Target, a glyoxalase family protein from Staphylococcus: MELKHLNMVVRDVQKAKTFFEKYFDMTCFVNAGKQFVAMHDENHFVFNLIYGDDFKYPKELHIGFPQKSIEDVDAMYERLTKDGYASEEPTYTHNAYTFYFMSPAEFTIEIYHDVNQETKLKMPDYFKE

Starting design, a 91-residue minibinder: MSERQKQFRSTLEELKEKAKEAGGDVEEKIEGLIEQLDNGEELSEQEMVEAIVDLMFEARDSAKSSASEELVTILFKPIDQMVINIVASRQ

Predicted starting complex, target first:
Amino acid sequence: MELKHLNMVVRDVQKAKTFFEKYFDMTCFVNAGKQFVAMHDENHFVFNLIYGDDFKYPKELHIGFPQKSIEDVDAMYERLTKDGYASEEPTYTHNAYTFYFMSPAEFTIEIYHDVNQETKLKMPDYFKE
Amino acid sequence: MSERQKQFRSTLEELKEKAKEAGGDVEEKIEGLIEQLDNGEELSEQEMVEAIVDLMFEARDSAKSSASEELVTILFKPIDQMVINIVASRQ
């Protein structure tokens, strides 16, 4: 059993579609204008956006996009900051290099890299328990 | 009529019965879609999803009873199934 799709309510379907296509390489395969889009990622996870305007996501709600390296997290941070989305720099935790930002879909997105054993050996002070 | 069109038509007939309970324009829109199919129009899978999404928004805009709210929930099933089938064909 695995999670294979997510349906999120958004106030601006086309704006959110463009955002996920631009930054997360989503592919839209159904476009019902202001009402609905269906997208998939490179692994065929289905991500749908449906119009609604009577909601507020709590700050604790987020979705995460793992990156292959610390450098890729930094690259995403710089790109998102340049375009006005991110402002707080990535930080090290016990097992990850991570930042969060508020998406134009009004829920938080987490961009992170799970730190492997080799990376910990290169930067031990950052990954102390 | 192709197997996909026949299956979609059968789905519309089932939804029509639930739409009668909800009131509003959903039943009339379903009847229009069935007539299009019976007149020989062929809908792509994307157009089928778009049609059901339109029905769902009509049901949601008309939601003044528990039957209307139930119809919105019921309409998600064919949307999800068709979207999943489209993605599966790209693997």

The site lay across the target's strands and was covered by binder helices 3 and 4. On helix 3, Val49, Glu50 and Val53 rested on target Val30, Ala32 and Phe36 respectively. Binder Met56 and Phe57 met target Ile50, and binder Arg60 hydrogen-bonded to the backbone of target Tyr51. Helix 4 ran from target Ile50, past Phe36, Ala38 and Val46, to Phe29, His40 and His44. All structures and outcomes described here were computed, and no affinity was measured. Each variant was compared with the reference, the best design up to that point, which at first was the starting design.

For the V83W and V87I variant, predicted binding to the target deteriorated sharply. Both valines of helix 4 had touched target Phe29 and Val46, with Val83 also against target Ala38 and Val87 against target His40 and His44. The variant could not be placed reliably on the target. Tryptophan may have been too bulky for a space that suited valine, but neither swap was tested alone.

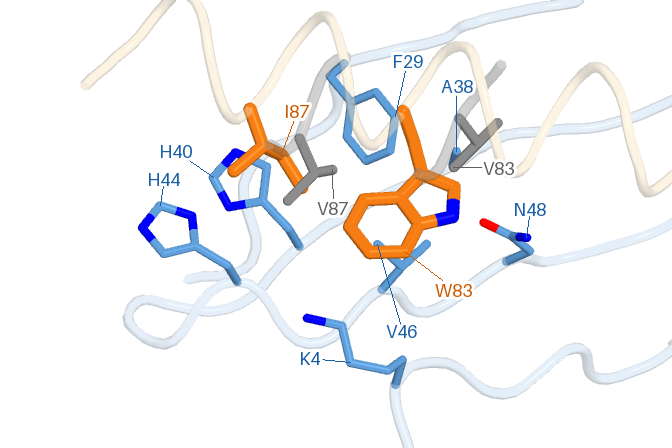
Swaps V83W and V87I, with old side chains in gray, new ones in orange, and target residues including Phe29, Ala38, His40 and Val46 in blue. Throughout, dashed lines are the polar contacts of just the one model drawn; some don't hold up in repeat predictions, and the text doesn't count them.

Next came D54P with D80M, which worsened predicted binding. Asp54 on helix 3 had only grazed target Gln35, and Asp80 on helix 4 had only grazed target His5 and Asn48. No dependable binding arrangement emerged, and such faint contacts did not explain the loss or show which swap caused it.

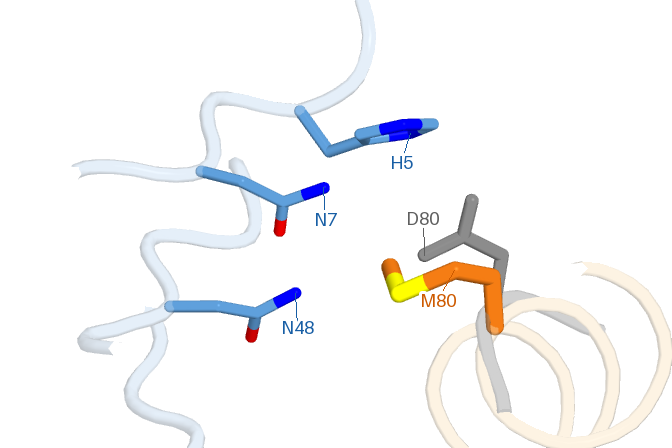
Swap D80M beside target His5, Asn7 and Asn48.

When D80N and I86V were introduced into the reference, modelled binding declined steeply. The first swap removed a negative charge near target His5 and Asn48, and the second shortened a helix 4 side chain that had leaned on target Phe29. Either change could have mattered, and the variant's position was too uncertain to reveal new contacts.

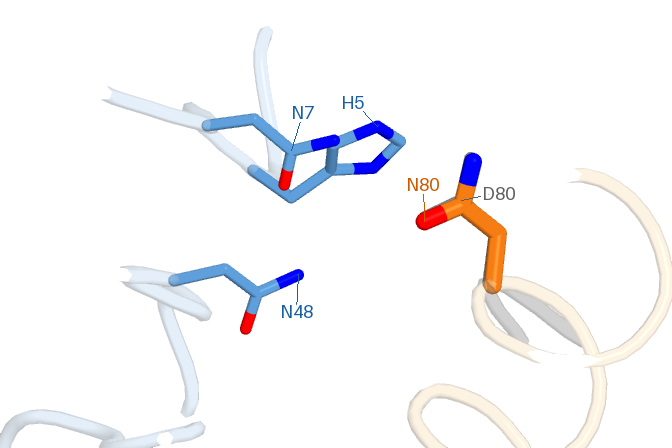
Swap D80N beside target His5, Asn7 and Asn48.

For the D80N and V83A variant, computed binding deteriorated. Alanine lacks the branches with which binder Val83 had reached target Phe29, Ala38 and Val46, so lost hydrophobic packing was a plausible cause, though the complex was poorly defined. Every variant that replaced binder Asp80 had fared worse, but always alongside another swap, which left the aspartate's own role open.

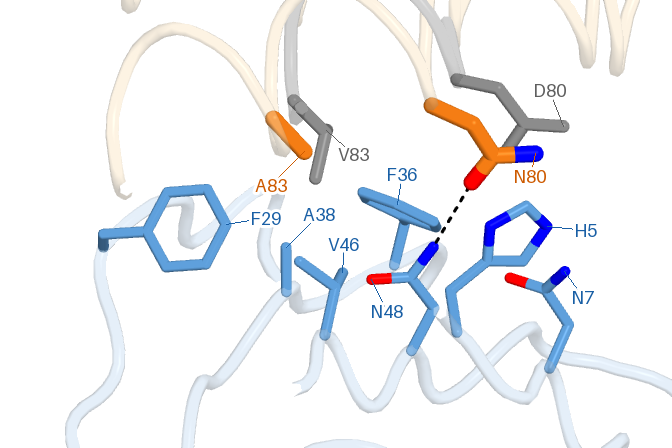
Swaps V83A and D80N among target His5, Phe29, Phe36, Ala38, Val46 and Asn48.

Then came F57I, which worsened predicted binding. The ring of Phe57, on helix 3, had lain against target Gln35, Ile50 and Tyr51, and with isoleucine the binder found no convincing placement. Isoleucine is also hydrophobic, but it is shorter and branches near the backbone, suggesting that this patch needed the reach or flat face of the ring.

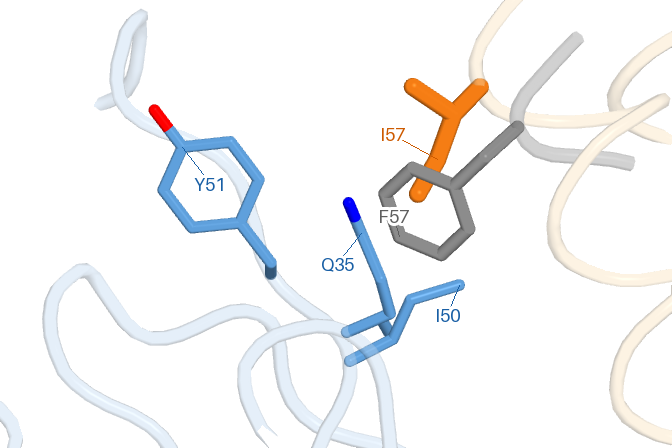
Swap F57I with target Gln35, Ile50 and Tyr51.

When E41V and Q46P were introduced, predicted binding improved. Binder position 41, in a loop, made no lasting target contact as either residue. Position 46, early in helix 3, brushed target Phe29 and Val30 both before and after. The contacts therefore did not explain the gain, although proline often suits the start of a helix and may have steadied this one. Both swaps were carried forward in the new reference.

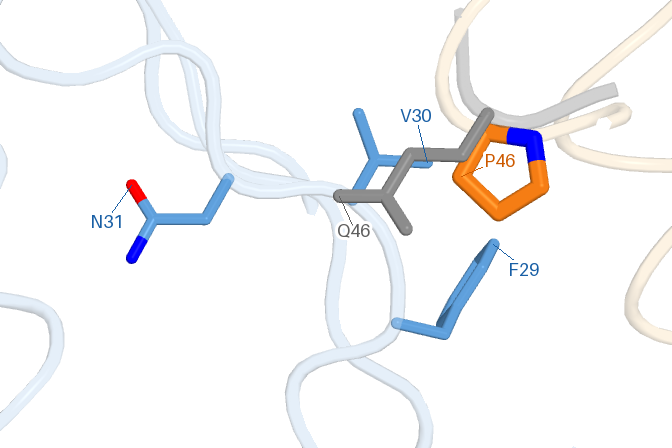
Swap Q46P near target Phe29, Val30 and Asn31.

For the V53S and F57Y variant, expected binding deteriorated greatly. In the reference, Val53 on helix 3 sat against target Gln35 and Phe36, one turn from binder Phe57. Serine gave up nonpolar surface, while tyrosine added a hydroxyl to the ring facing target Ile50 and Tyr51. Burying hydroxyls without partners is costly, but there was no trustworthy model of the complex in which to check that explanation.

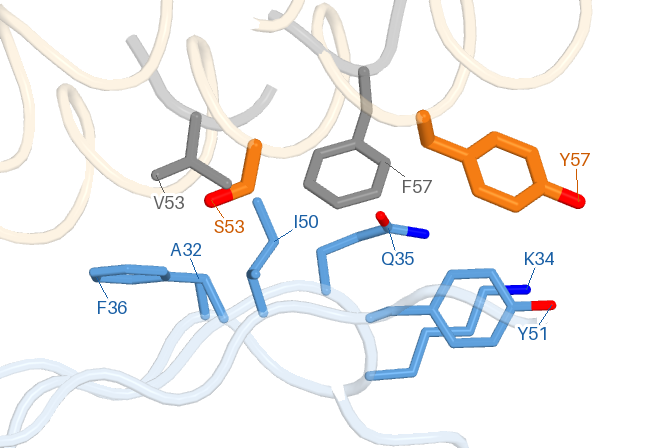
Swaps F57Y and V53S with target Ala32, Gln35, Phe36, Ile50 and Tyr51.

The following pair was I84L and V87M, which worsened modelled binding. On helix 4, Ile84 had skimmed target His5, whereas Leu84 settled against target Val46. Binder Met87 kept the valine's target neighbours, Phe29, His40, His44 and Val46. The longer side chain thus found no new partner, and the added packing at position 84 did not make the pair beneficial.

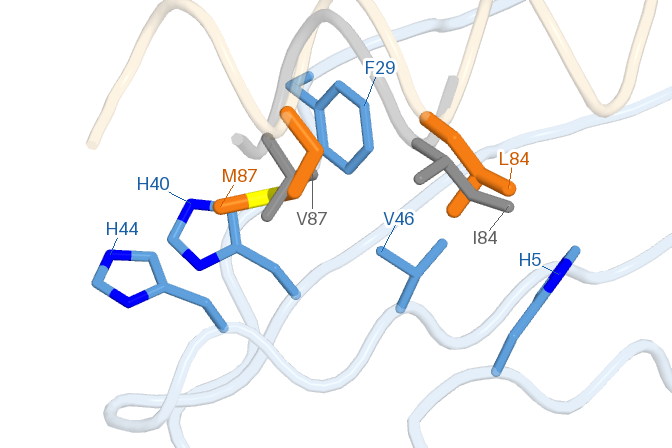
Swaps V87M and I84L with target His5, Phe29, His40, His44 and Val46.

When F57Q was introduced into the reference, predicted binding fell sharply, and the binder had no well-defined seat on the target. A flexible, polar amide had replaced the ring that covered target Gln35, Ile50 and Tyr51. Together with the milder loss for isoleucine, this suggested that both hydrophobicity and shape mattered here.

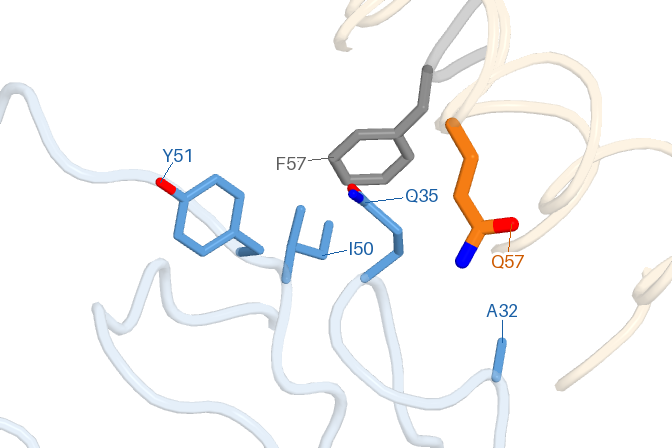
Swap F57Q with target Ala32, Gln35, Ile50 and Tyr51.

For the variant with V87M alone, computed binding deteriorated. Methionine again touched target Phe29, His40, His44 and Val46, just as valine had, so the contacts gave no direct reason. A long nonpolar chain perhaps fitted poorly beside the histidines. This swap could have accounted for the earlier loss with I84L.

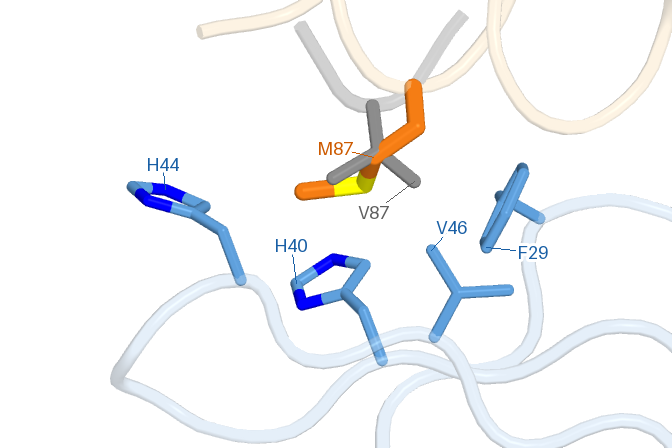
Swap V87M with target Phe29, His40, His44 and Val46.

Next was V53Y, which made predicted binding much worse. The compact valine had fitted against target Gln35 and Phe36, and the tyrosine variant could not be positioned with confidence. A large ring probably crowded the space between helix 3 and the target's strands.

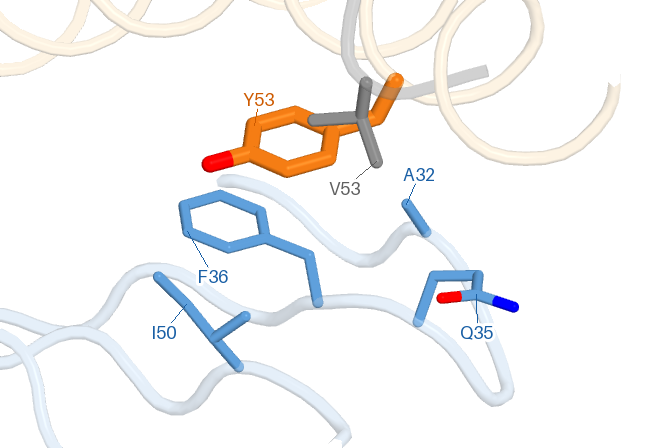
Swap V53Y with target Ala32, Gln35, Phe36 and Ile50.

When F57N and F76V were introduced, modelled binding declined steeply. Binder Phe76, on helix 4, had contacted target Asn7 and Ile50, sharing the latter with binder Phe57. The variant lost both rings and gave no reliable complex. Uncovering target Ile50 was a likely cause, though the share due to F76V remained unknown.

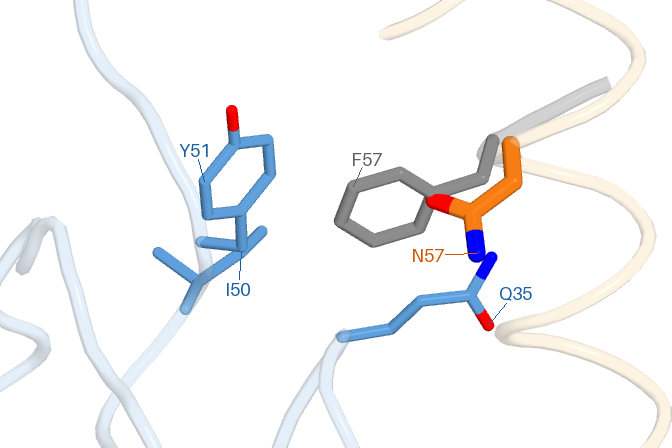
Swap F57N, with the variant laid onto the earlier design's pose, beside target Gln35, Ile50 and Tyr51.

For the V87S variant, predicted binding to the target improved. Binder Val87 had offered only nonpolar contact to target Phe29, His40, His44 and Val46. Serine stayed against Phe29 and let go of Val46, but it hydrogen-bonded to His40 and His44 and also made a backbone hydrogen bond with His44. Histidine rings can donate or accept such bonds, so a small hydroxyl side chain apparently suited them better than a hydrophobic one. V87S joined E41V and Q46P in the reference.

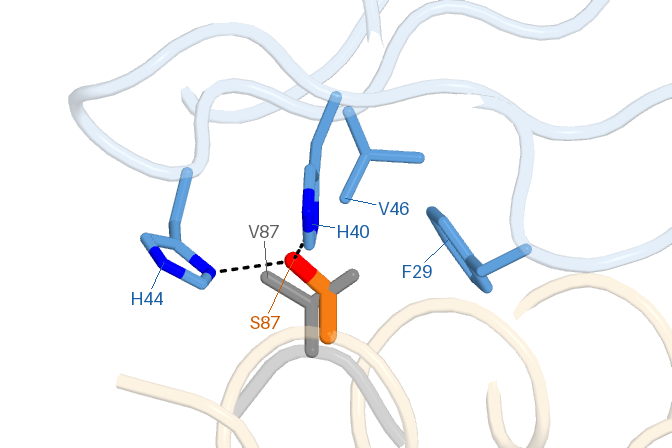
Swap V87S with target Phe29, His40, His44 and Val46.

Then came T11L with D54P, which improved computed binding. Position 11, on helix 1, had no persistent target contact before or after, and Pro54 grazed target Gln35 as the aspartate had. The new contacts appeared nearby, where binder Glu50 hydrogen-bonded to the backbone of target Asn31 and binder Val53 reached target Ala32. Proline can bend a helix and may have adjusted helix 3, though T11L could also have contributed. The earlier loss with D54P might therefore have reflected D80M or the different background. Both T11L and D54P entered the reference.

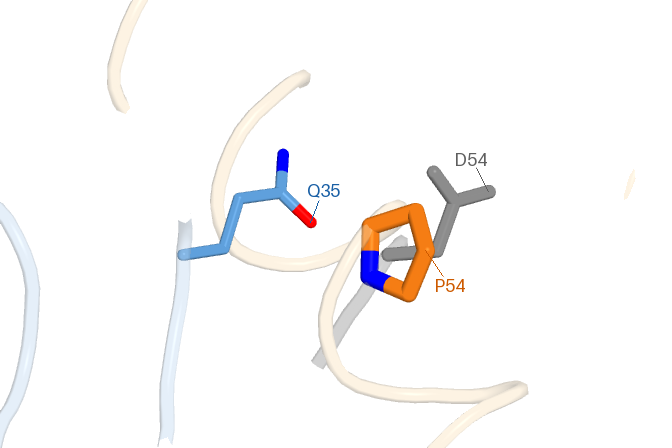
Swap D54P beside target Gln35.

When V72A was introduced into this reference, predicted binding held about steady. Neither valine nor alanine at this helix 4 position kept contact with the target, so trimming the side chain apparently cost the interface little. The swap was not kept.

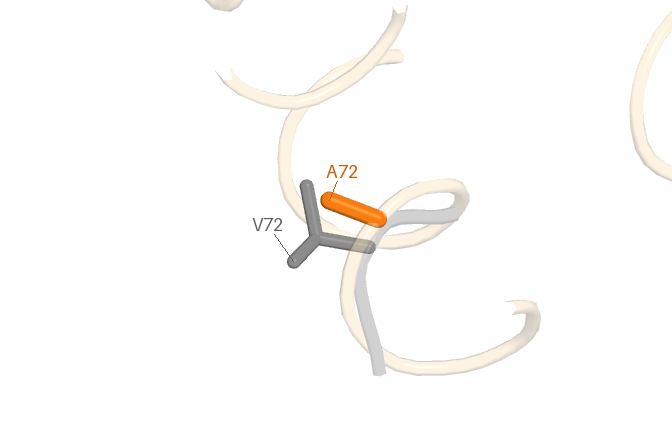
Swap V72A, with no target residue close enough to be drawn.

For the E21L variant, expected binding was essentially unchanged. The swap traded a charge for a hydrophobic side chain on helix 1, where neither residue engaged the target consistently. The reference retained Glu21.

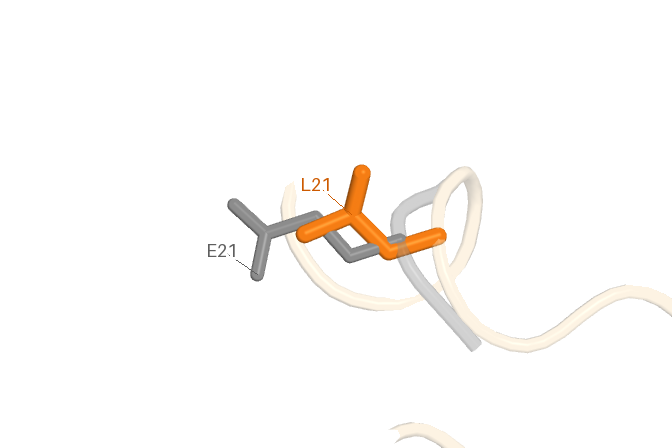
Swap E21L, with no target residue near enough to appear.

Next came I84L by itself, which left modelled binding about where it was. In this reference binder Ile84 rested on target His5, and leucine kept that contact while adding target Val46. The two similar side chains seemed interchangeable despite the extra contact, and Ile84 stayed.

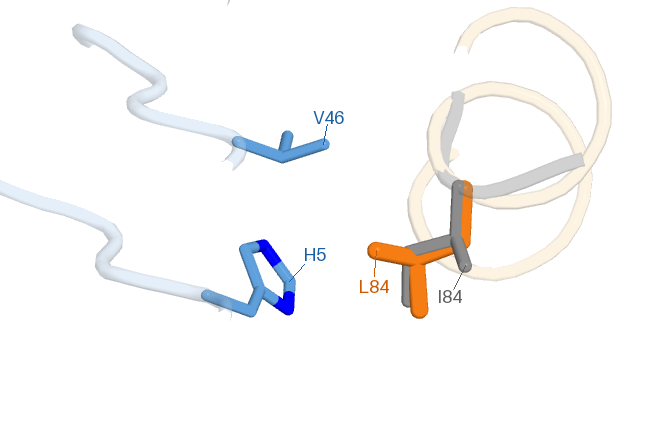
Swap I84L with target His5 and Val46.

When S87M and R90M were introduced, predicted binding declined sharply. Binder Met87 regained contact with target Val46 but replaced the serine's hydrogen bonds to target His40 and His44 with plain packing. Farther along helix 4, Arg90 had only brushed target Phe29 and His44 in this reference, and Met90 lay against Phe29. The lost hydrogen bonds were the likeliest cause, in keeping with the earlier Met87 variants, though removing the arginine may have added to the damage.

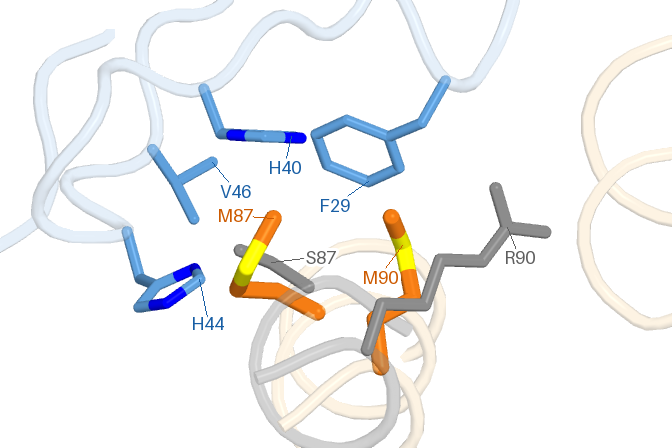
Swaps S87M and R90M with target Phe29, His40, His44 and Val46.

For the V53Y and F57H variant, computed binding deteriorated greatly, and no credible placement was found. Binder Val53 had nestled against target Ala32, Gln35 and Phe36, and tyrosine alone had already been costly at that position. Histidine offered target Gln35, Ile50 and Tyr51 a smaller, more polar ring than phenylalanine, but its own effect could not be separated.

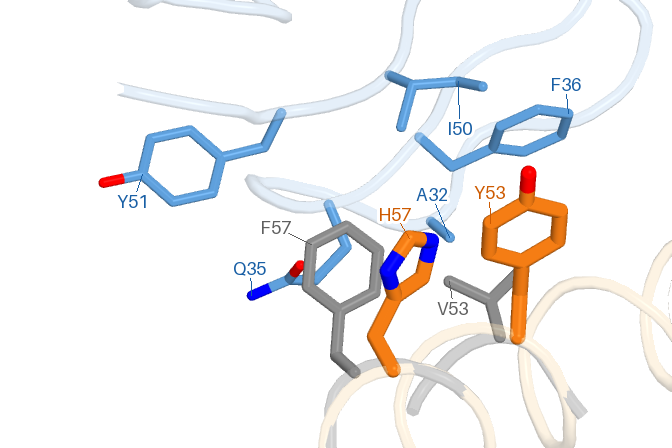
Swaps V53Y and F57H with target Ala32, Gln35, Phe36, Ile50 and Tyr51.

The best design overall carried T11L, E41V, Q46P, D54P and V87S. It was predicted to bind far better than the starting design, and its interface was modelled with confidence.

Final design: MSERQKQFRSLLEELKEKAKEAGGDVEEKIEGLIEQLDNGVELSEPEMVEAIVPLMFEARDSAKSSASEELVTILFKPIDQMVINISASRQ

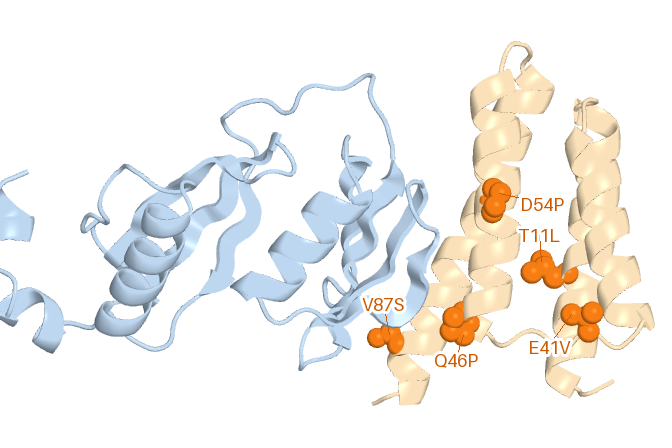
The whole final complex, with the target in pale blue, the binder in pale orange and the side chains that differ from the start as orange spheres.

Taken together, the predictions favored a closely fitted hydrophobic centre with hydrogen bonds at its edges. On binder helix 3, that meant a compact valine at position 53 against target Ala32, Gln35 and Phe36, and a phenylalanine at 57 against target Gln35, Ile50 and Tyr51. Binder Met56 and Phe76 also covered target Ile50, while binder Val49, Ile79, Val83 and Ile86 spread nonpolar surface over target Phe29, Val30, Phe36 and Ala38, although none of these was tested singly. Binder position 84, beside target His5, accepted isoleucine or leucine.

At the edges, the predictions favored a small hydrogen-bonding serine at binder position 87, facing target His40 and His44. The best design also had binder Glu50 and Arg60 bonded to the target backbone at Asn31 and Tyr51 respectively. Prolines at binder positions 46 and 54 were favored only as members of paired swaps. The clearest changes to avoid were a bulky ring at 53, loss of the ring at 57 and methionine at 87. Paired swaps also argued for caution in resizing binder Val83 or replacing Asp80, while the single swaps away from the interface, at 21 and 72, made little predicted difference.